Client: We have a nanobody meant to bind a response regulator receiver domain from Verrucomicrobiota. Such domains typically take up a phosphoryl group on a conserved aspartate in two-component signalling.
Target: MNTILLVEDDPACAAMLRTALNTFGHQVVLAPDGKQALRLFDPQSMNVAVVDLMMPEMDGMELIMRLQEREPGVRVIAMTGGGRGKPEAYLRMAERLGAVKSLAKPFPLEALRQAVGECLDA
Starting nanobody: EVQLLESGGGLVQPGGSLRLSCAASGRSLSNYYMGWFRQAPGKGREFVATIKWSDGFTYYGDSVKGRFTISRDNSKNTAYLQMNSLRAEDTAVYYCAAARRFYDIIIGGDGPDYWGQGTQVTVSS

The predicted pose of the binder on its target:
């Protein structure tokens, strides 16, 4: 059992993703924004973060970089369904900044399970 | 609303240094990223560097990392780009920009909310 940092500002999406991750066998710490994500991040227990790129205040790309500054070994899965451009452009930038996996919303929950499993197995 | 004015450009020899300034006027920039782009003749605008106004977080383009330093002075509402070890390939018009989102300051084009008019930097032997 592993603790996943889930960063998602939409409560309905956050609840669905937390439930899915719990069903996959993971404990979840939910942060509704980047500021809380940095406060709640515990590198001793959290090796994987699932981060929504489009959040108010601190965007998810900045968060990816700040998490990696605190713990270079953290594996970040980026997700997004929107923004000004197409999701693919945002996901490519997130990968350039250090995200190891990316998911375009909407995605099947199996894709999330596989991405998290791969991050934990590495 | 916000107006950005670049200064400090000029002619410099290879290996030399220049410091660019971007003075901002209008509203507070506390929730903005300030950044620099450059455009060489016949090329598109290339991201150079950015600084988050509120806490000084910085990010650099690969071609300038280690040679250029971005900074800001809140009391003067001014961002600076210190350019050291200049090379011929650094010759370009340098543009200041401001955006609210990190992604928007990185991508250029329509991402930034504000652009300056540009200042010419020429590195010539």
């Amino acid at each position: 059992m592993n603790t996943i940092l889930l960063v998602e500002d939409d409560p309905a999406c956050a609840a669905m993703l937390r439930t899915a991750l719990n069903t996959f066998g993971h404990q979840v710490v939910l942060a509704p924004d980047g500021k809380q994500a940095l406060r709640l991040f515990d590198p001793q227990s959290m090796n994987v973060a699932v981060v929504d790129l489009m959040m108010p205040e601190m965007d998810g790309m900045e968060l990816i970089m700040r998490l990696q500054e605190r713990e270079p070994g953290v594996r970040v899965i980026a997700m997004t369904g929107g923004g000004r451009g197409k999701p693919e452009a945002y996901l490519r930038m997130a990968e350039r900044l250090g995200a190891v996996k990316s998911l375009a919303k909407p995605f099947p929950l199996e894709a999330l399970r596989q991405a998290v499993g791969e991050c934990l197995d590495a | 609303e916000v107006q950005l004015l670049e200064s400090g450009g000029g002619l410099v020899q290879p290996g030399g240094s220049l410091r660019l300034s971007c003075a901002a006027s209008g509203r507070s920039l506390s929730n903005y990223y300030m950044g620099w782009f450059r455009q060489a003749p016949g090329k598109g605008r290339e991201f150079v560097a950015t600084i988050k106004w509120s806490d000084g977080f910085t990010y650099y383009g690969d071609s300038v990392k280690g040679r250029f330093t971005i900074s800001r002075d809140n009391s003067k509402n001014t961002a600076y780009l210190q350019m050291n070890s200049l090379r011929a390939e650094d010759t370009a018009v340098y543009y200041c920009a401001a955006a609210r989102r990190f992604y928007d300051i990185i991508i250029g084009g329509d991402g930034p909310d504000y652009w300056g008019q540009g200042t010419q930097v020429t590195v010539s032997s």
How does the design sit?

Consultant: Everything said here about structure and binding is computed; none of it has been measured. Numbering runs straight along each chain, not by an antibody scheme. The binder faces two target helices, around Met61 to Arg66 and Tyr90 to Leu97, plus nearby loops. From CDR1, binder Tyr33 hydrogen-bonds target Glu62. From CDR2, Lys52 and Asp55 form salt bridges with target Glu62 and Arg66, while Phe57 and Tyr59 rest on Met65. In CDR3, Phe102 and Tyr103 lie over Met61, their backbones bonded to Asp59; Asp104 pairs with Arg84, and Ile106 meets Met93. This design is the first running best.

Client: Take Y33E/Y103F. Tyr33 hydrogen-bonds target Glu62; Tyr103 covers Met61, Tyr90 and Met93 and makes a backbone hydrogen bond to Asp59. Would this mutant bind better or worse than the running best?

Consultant: Worse, by prediction, so the running best stands. Neither new residue is placed confidently. Glu33 would bring a negative charge towards target Glu62, a likely source of repulsion, though the two mutations are not separated here.

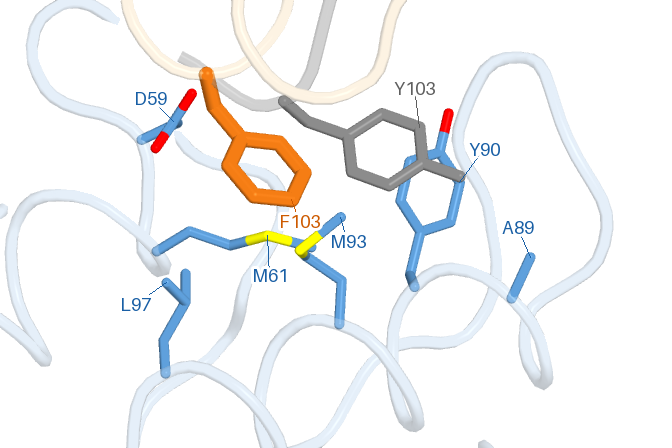
Y103F, with the old side chain gray, the new one orange and target residues, including Asp59, Met61, Tyr90 and Met93, blue; the mutant is laid onto the earlier pose. Each close-up shows one of several predicted models, with close polar atoms joined by dashes; the description keeps to bonds found in a majority of the models.

Client: What does R101K/Y103F do to binding? In CDR3, the Arg101 side chain hydrogen-bonds the backbone of target Met55, and Tyr103 has the contacts we just covered.

Consultant: Nothing notable is predicted; binding holds steady and the running best is unchanged. Lys101 keeps the bond to Met55, and Phe103 keeps every listed contact of Tyr103. Lysine preserves the positive charge and phenylalanine the ring, which probably explains the calm. It also makes Y103F a less likely culprit in the previous mutant.

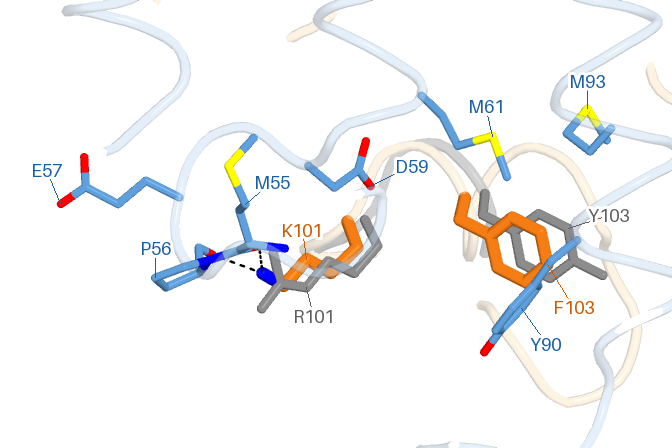
Y103F and R101K beside target Met55, Asp59, Met61, Tyr90 and Met93.

Client: Where does Y103G/D104W land relative to the running best? Tyr103 would lose its whole side chain, and neighbouring Asp104 now forms a salt bridge with target Arg84.

Consultant: On par, as predicted, so it is not carried forward. Gly103 retains only the backbone bond to Asp59. Trp104 lies against Arg84 instead of pairing with its charge, and binder Ile107 picks up Tyr90. The new nonpolar contacts may offset what the glycine gives up.

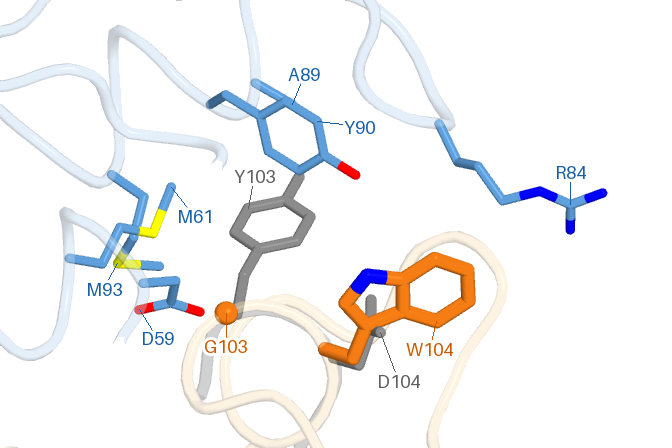
Y103G and D104W beside target Asp59, Met61, Arg84, Tyr90 and Met93.

Client: Now F57D/I106L. Phe57 in CDR2 covers target Met65, and Ile106 in CDR3 covers Met93. Better or worse than the running best?

Consultant: Far worse, according to the prediction, and the running best stays. Neither replacement has a trustworthy position. A charged aspartate is a poor substitute for a greasy ring against Met65, so it is the likelier problem, but the pair was only judged together.

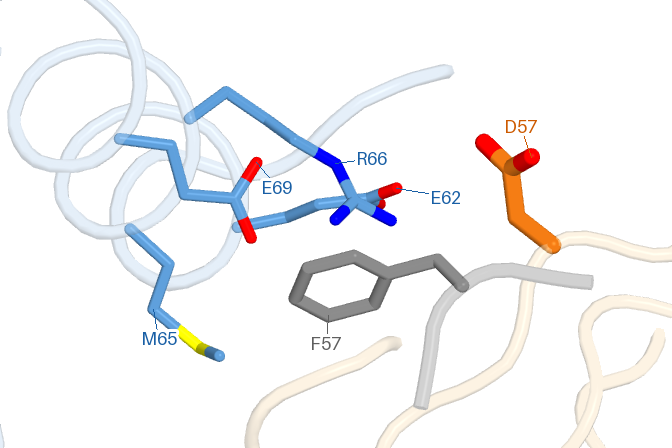
F57D beside target Glu62, Met65, Arg66 and Glu69.

Client: What does I107V do to binding? Ile107, in CDR3, only grazes target Met93.

Consultant: It has no notable predicted effect, and the running best stays as it is. Val107 grazes Met93 just as lightly, while binder Arg101 gains a contact with Met54. Trimming a little bulk from a residue at the fringe probably costs little.

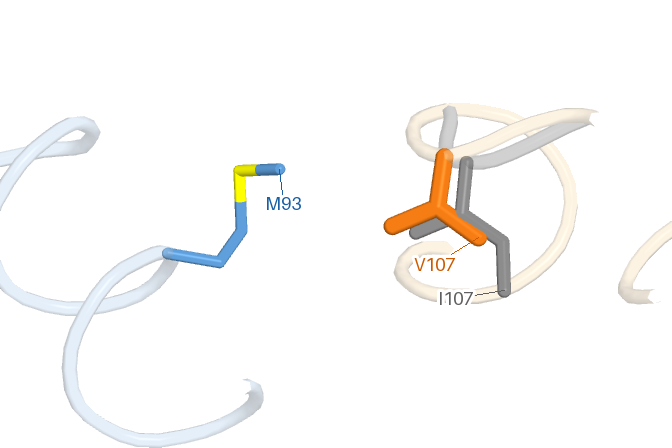
I107V beside target Met93.

Client: Where does F57L/F102L land? Phe57 covers target Met65. Phe102, in CDR3, covers Met61, Met65 and Leu97 and makes a backbone hydrogen bond to Asp59.

Consultant: Above the running best, by prediction, so both leucines are carried forward. Leu57 touches Glu62 as well as Met65. Leu102 keeps Met61 and the backbone bond but gives up Met65 and Leu97, while Arg101 now also lies against Asp59. Leucine stays nonpolar and is slimmer than phenylalanine, which may ease the fit; the credit can't be divided between the two.

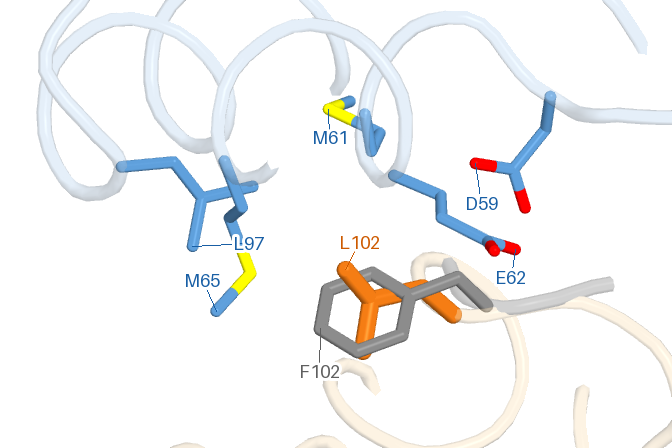
F102L beside target Asp59, Met61, Glu62, Met65 and Leu97.

Client: With Leu57 now touching target Glu62 and Met65, would L57W bind better or worse than the running best?

Consultant: Neither; the two are predicted to be about equal, and Leu57 stays. Trp57 reaches further, adding Arg66 and a hydrogen bond to Glu69, and Tyr33 also settles against Glu62. Yet Arg101 loses its contacts with Met55 and Asp59, and Asp110 its backbone bond to Arg84. Gains and losses plausibly cancel.

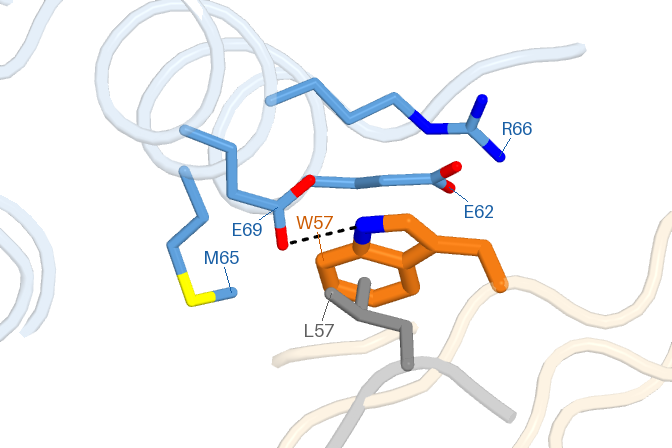
L57W beside target Glu62, Met65, Arg66 and Glu69.

Client: What does Y33F/R101S do? Tyr33 hydrogen-bonds target Glu62, and Arg101 bonds the Met55 backbone and lies against Asp59.

Consultant: It is predicted to strengthen binding, and the pair joins the running best. Phe33 now rests against Glu62 without the hydrogen bond, and Ser101 hydrogen-bonds Asp59. Binder Asp62, in the framework, gains a salt bridge with target Arg96, though Leu102 loses its backbone bond. That new charge pair may help, but the benefit can't be assigned to either mutation.

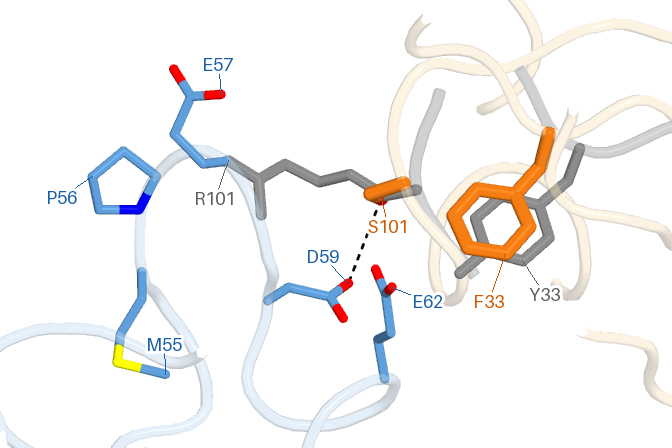
R101S and Y33F beside target Met55, Glu57, Asp59 and Glu62.

Client: Where does F33L/I106G land? Phe33 lies against target Glu62, and Ile106 against Met93.

Consultant: Far below the running best, on the prediction, so neither is kept. Both new residues lack a dependable placement. Glycine has no side chain to cover Met93, and leucine lacks phenylalanine's ring, so either loss could contribute.

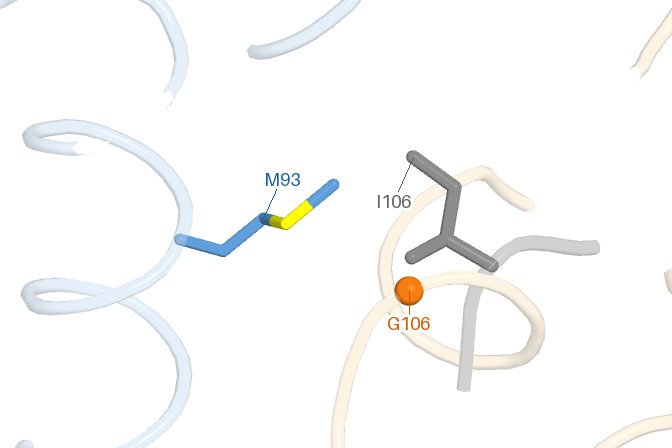
I106G beside target Met93.

Client: Consider I106R/I107L. Ile106 covers target Met93, and its neighbour Ile107 barely reaches it. Better or worse than the running best?

Consultant: Worse, by prediction; the running best keeps both isoleucines. Arg106 still covers Met93 but brings its positive charge close to target Arg96, and Leu107 now lies against Arg84. Repulsion between the two arginines is the likely cost, though Leu107 arrived at the same time.

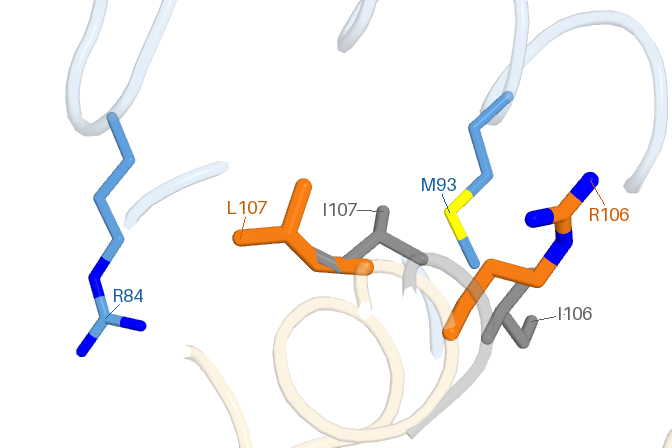
I106R and I107L beside target Arg84 and Met93.

Client: What does Y59Q/D104E do to binding? In CDR2, Tyr59 covers target Met65 and Leu97; in CDR3, Asp104 pairs with Arg84.

Consultant: It is expected to weaken binding severely, and the running best stays. Strikingly, Gln59 still touches Met65 and Leu97, and Glu104 still pairs with Arg84, so the contact list doesn't explain the drop. Polar glutamine may simply suit that nonpolar patch less well than an aromatic ring.

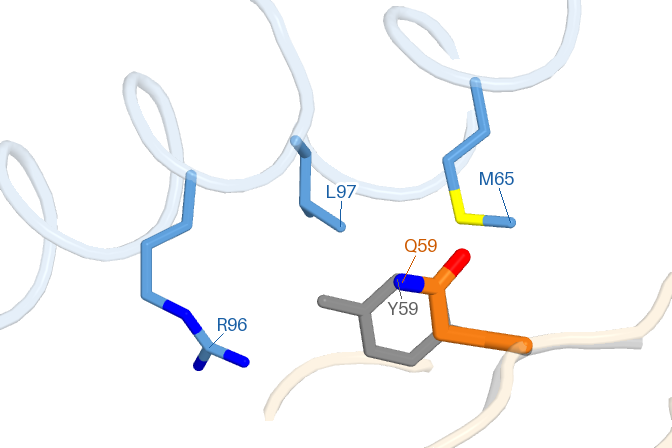
Y59Q beside target Met65, Arg96 and Leu97.

Client: Where does Y59W land, given that Tyr59 covers target Met65 and Leu97?

Consultant: Below the running best, as modelled, so Tyr59 remains. Trp59 touches the same two residues, so again the contacts are silent. Tryptophan is bulkier than tyrosine, and the extra size may fit poorly.

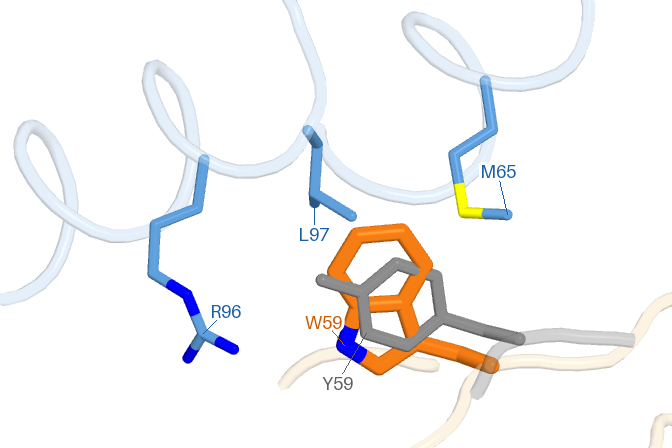
Y59W beside target Met65, Arg96 and Leu97.

Client: Next, T58A/Y103V. Thr58 in CDR2 only brushes target Met65. Tyr103 covers Met61, Tyr90 and Met93, with its backbone bonded to Asp59. Better or worse than the running best?

Consultant: Worse, on the prediction, and the running best is untouched. Ala58 brushes Met65 as before. Val103 keeps the backbone bond, Met61 and Tyr90, adds Met54 and side-chain contact with Asp59, but loses Met93. Leu102 recovers its backbone bond to Asp59. Valine's smaller bulk may fill the site less well, but the contacts don't settle which mutation hurts.

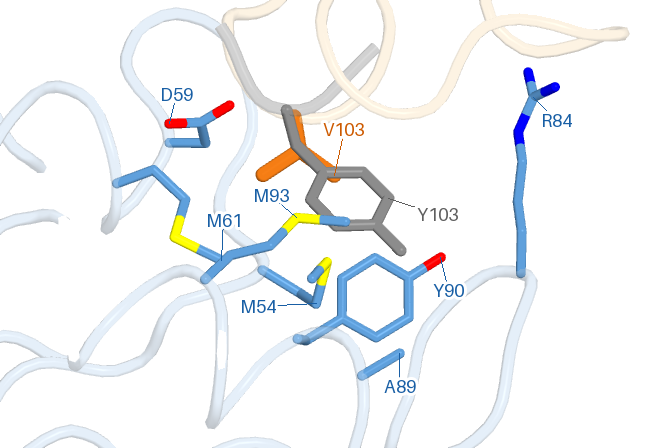
Y103V beside target Met54, Asp59, Met61, Tyr90 and Met93.

Client: What does Y103I do on its own, replacing the same Tyr103 contacts?

Consultant: It is predicted to strengthen binding, and Ile103 enters the running best. It covers Met54, Asp59, Met61 and Tyr90, keeps its backbone bond to Asp59, and sees Leu102 regain one too. Those are the contacts valine showed, so they don't explain the difference; isoleucine's slightly greater bulk, or the absence of T58A, might.

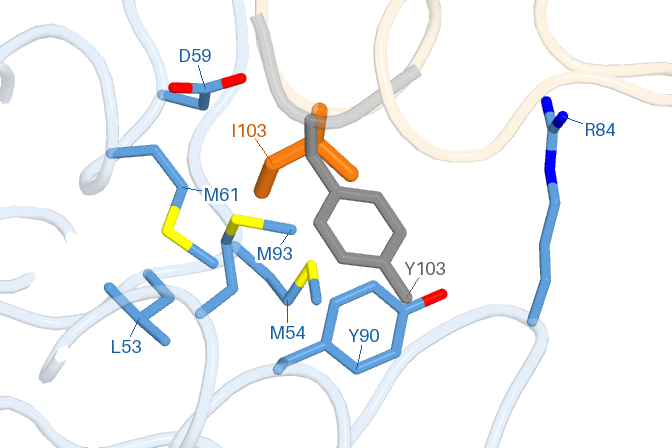
Y103I beside target Met54, Asp59, Met61, Tyr90 and Met93.

Client: Where does Y59F/D104L land? Tyr59 covers target Met65 and Leu97, and Asp104 pairs with Arg84.

Consultant: On par with the running best, by prediction, so it isn't adopted. Phe59 keeps both contacts and adds Met93, while Leu104 has no steady partner on the target. Ile107 gains Tyr90. Added nonpolar contact may make up for the lost charge pair.

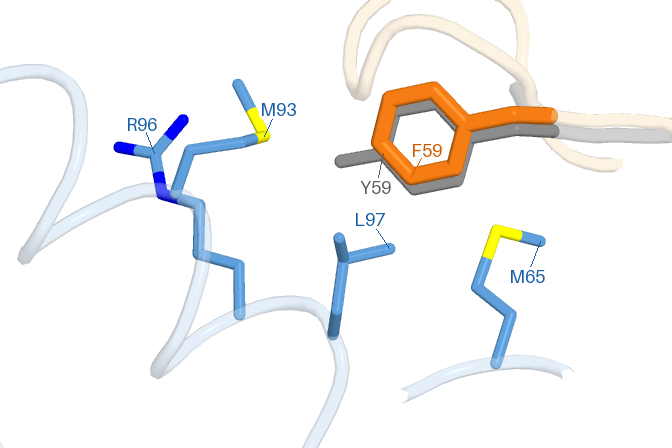
Y59F beside target Met65, Met93, Arg96 and Leu97.

Client: Would F33Y, which puts the original tyrosine back where Phe33 lies against target Glu62, bind better or worse than the running best?

Consultant: Far worse, according to the prediction, so Phe33 stays. Tyr33 regains its hydrogen bond to Glu62, yet that doesn't compensate. The added hydroxyl's polarity may be unwelcome there, but the contacts don't account for so large a fall. As a single mutation, it does show that Phe33 matters in this background.

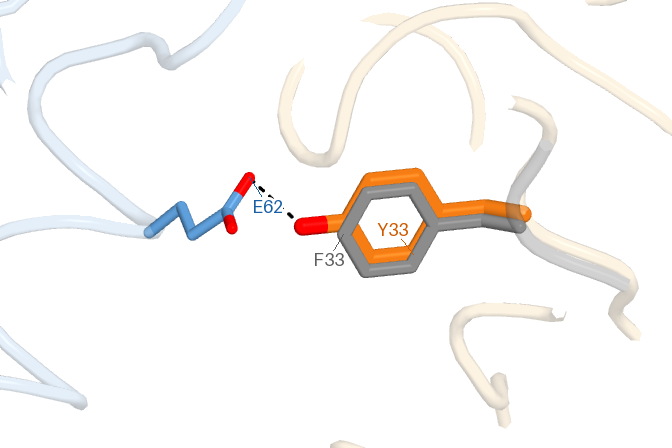
F33Y beside target Glu62.

Client: What does D55T do to binding? Asp55, in CDR2, forms a salt bridge with target Arg66.

Consultant: It is predicted to weaken binding greatly, and Asp55 is retained. Thr55 has no reliable placement. Threonine carries no charge to pair with Arg66, which probably accounts for much of the loss.

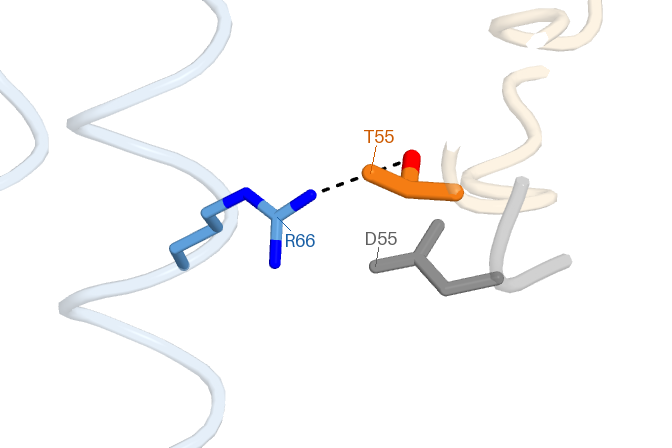
D55T beside target Arg66.

Client: Which design is the overall best?

Consultant: The one carrying Y33F, F57L, R101S, F102L and Y103I. It is predicted to be far better than the start, with moderate confidence in its interface.
Final nanobody: EVQLLESGGGLVQPGGSLRLSCAASGRSLSNYFMGWFRQAPGKGREFVATIKWSDGLTYYGDSVKGRFTISRDNSKNTAYLQMNSLRAEDTAVYYCAAARSLIDIIIGGDGPDYWGQGTQVTVSS

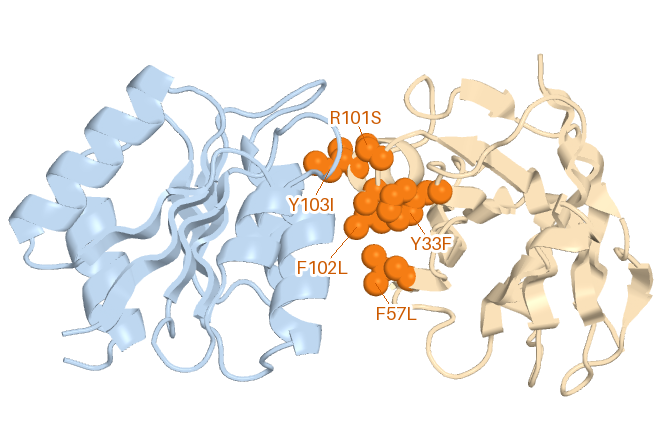
The whole final complex, with the target pale blue, the binder pale orange and the side chains that differ from the start shown as orange spheres.

Client: So what does this target want from a binder?

Consultant: The predictions favor a nonpolar core with well-placed charges around it. At position 33, they favor phenylalanine against target Glu62; restoring tyrosine alone is costly, and glutamate and leucine fell in company. Position 55 wants a negative charge for Arg66. Position 57 wants a nonpolar side chain over Met65: leucine and tryptophan come out level, and aspartate looks poor.

Position 59 favors tyrosine over Met65 and Leu97. Phenylalanine seems acceptable, tryptophan is too much, and glutamine is doubtful. At 103, isoleucine beats tyrosine over Met61 and Tyr90, while the backbone bond to Asp59 survives most changes. Isoleucine at 106 is best left over Met93, since every mutant altering it fell, though always with a second mutation.

Ser101 and Leu102 each arrived with a partner, so their own worth is unproven. Position 104 looks more forgiving: its salt bridge with Arg84 was lost twice without a predicted net penalty, both times alongside another change. Lys52, which pairs with Glu62, was never varied, so keeping it is merely prudent. Above all, avoid placing a negative charge near Glu62 or a positive one near Arg96, and don't count on an extra hydrogen bond to rescue a poor fit.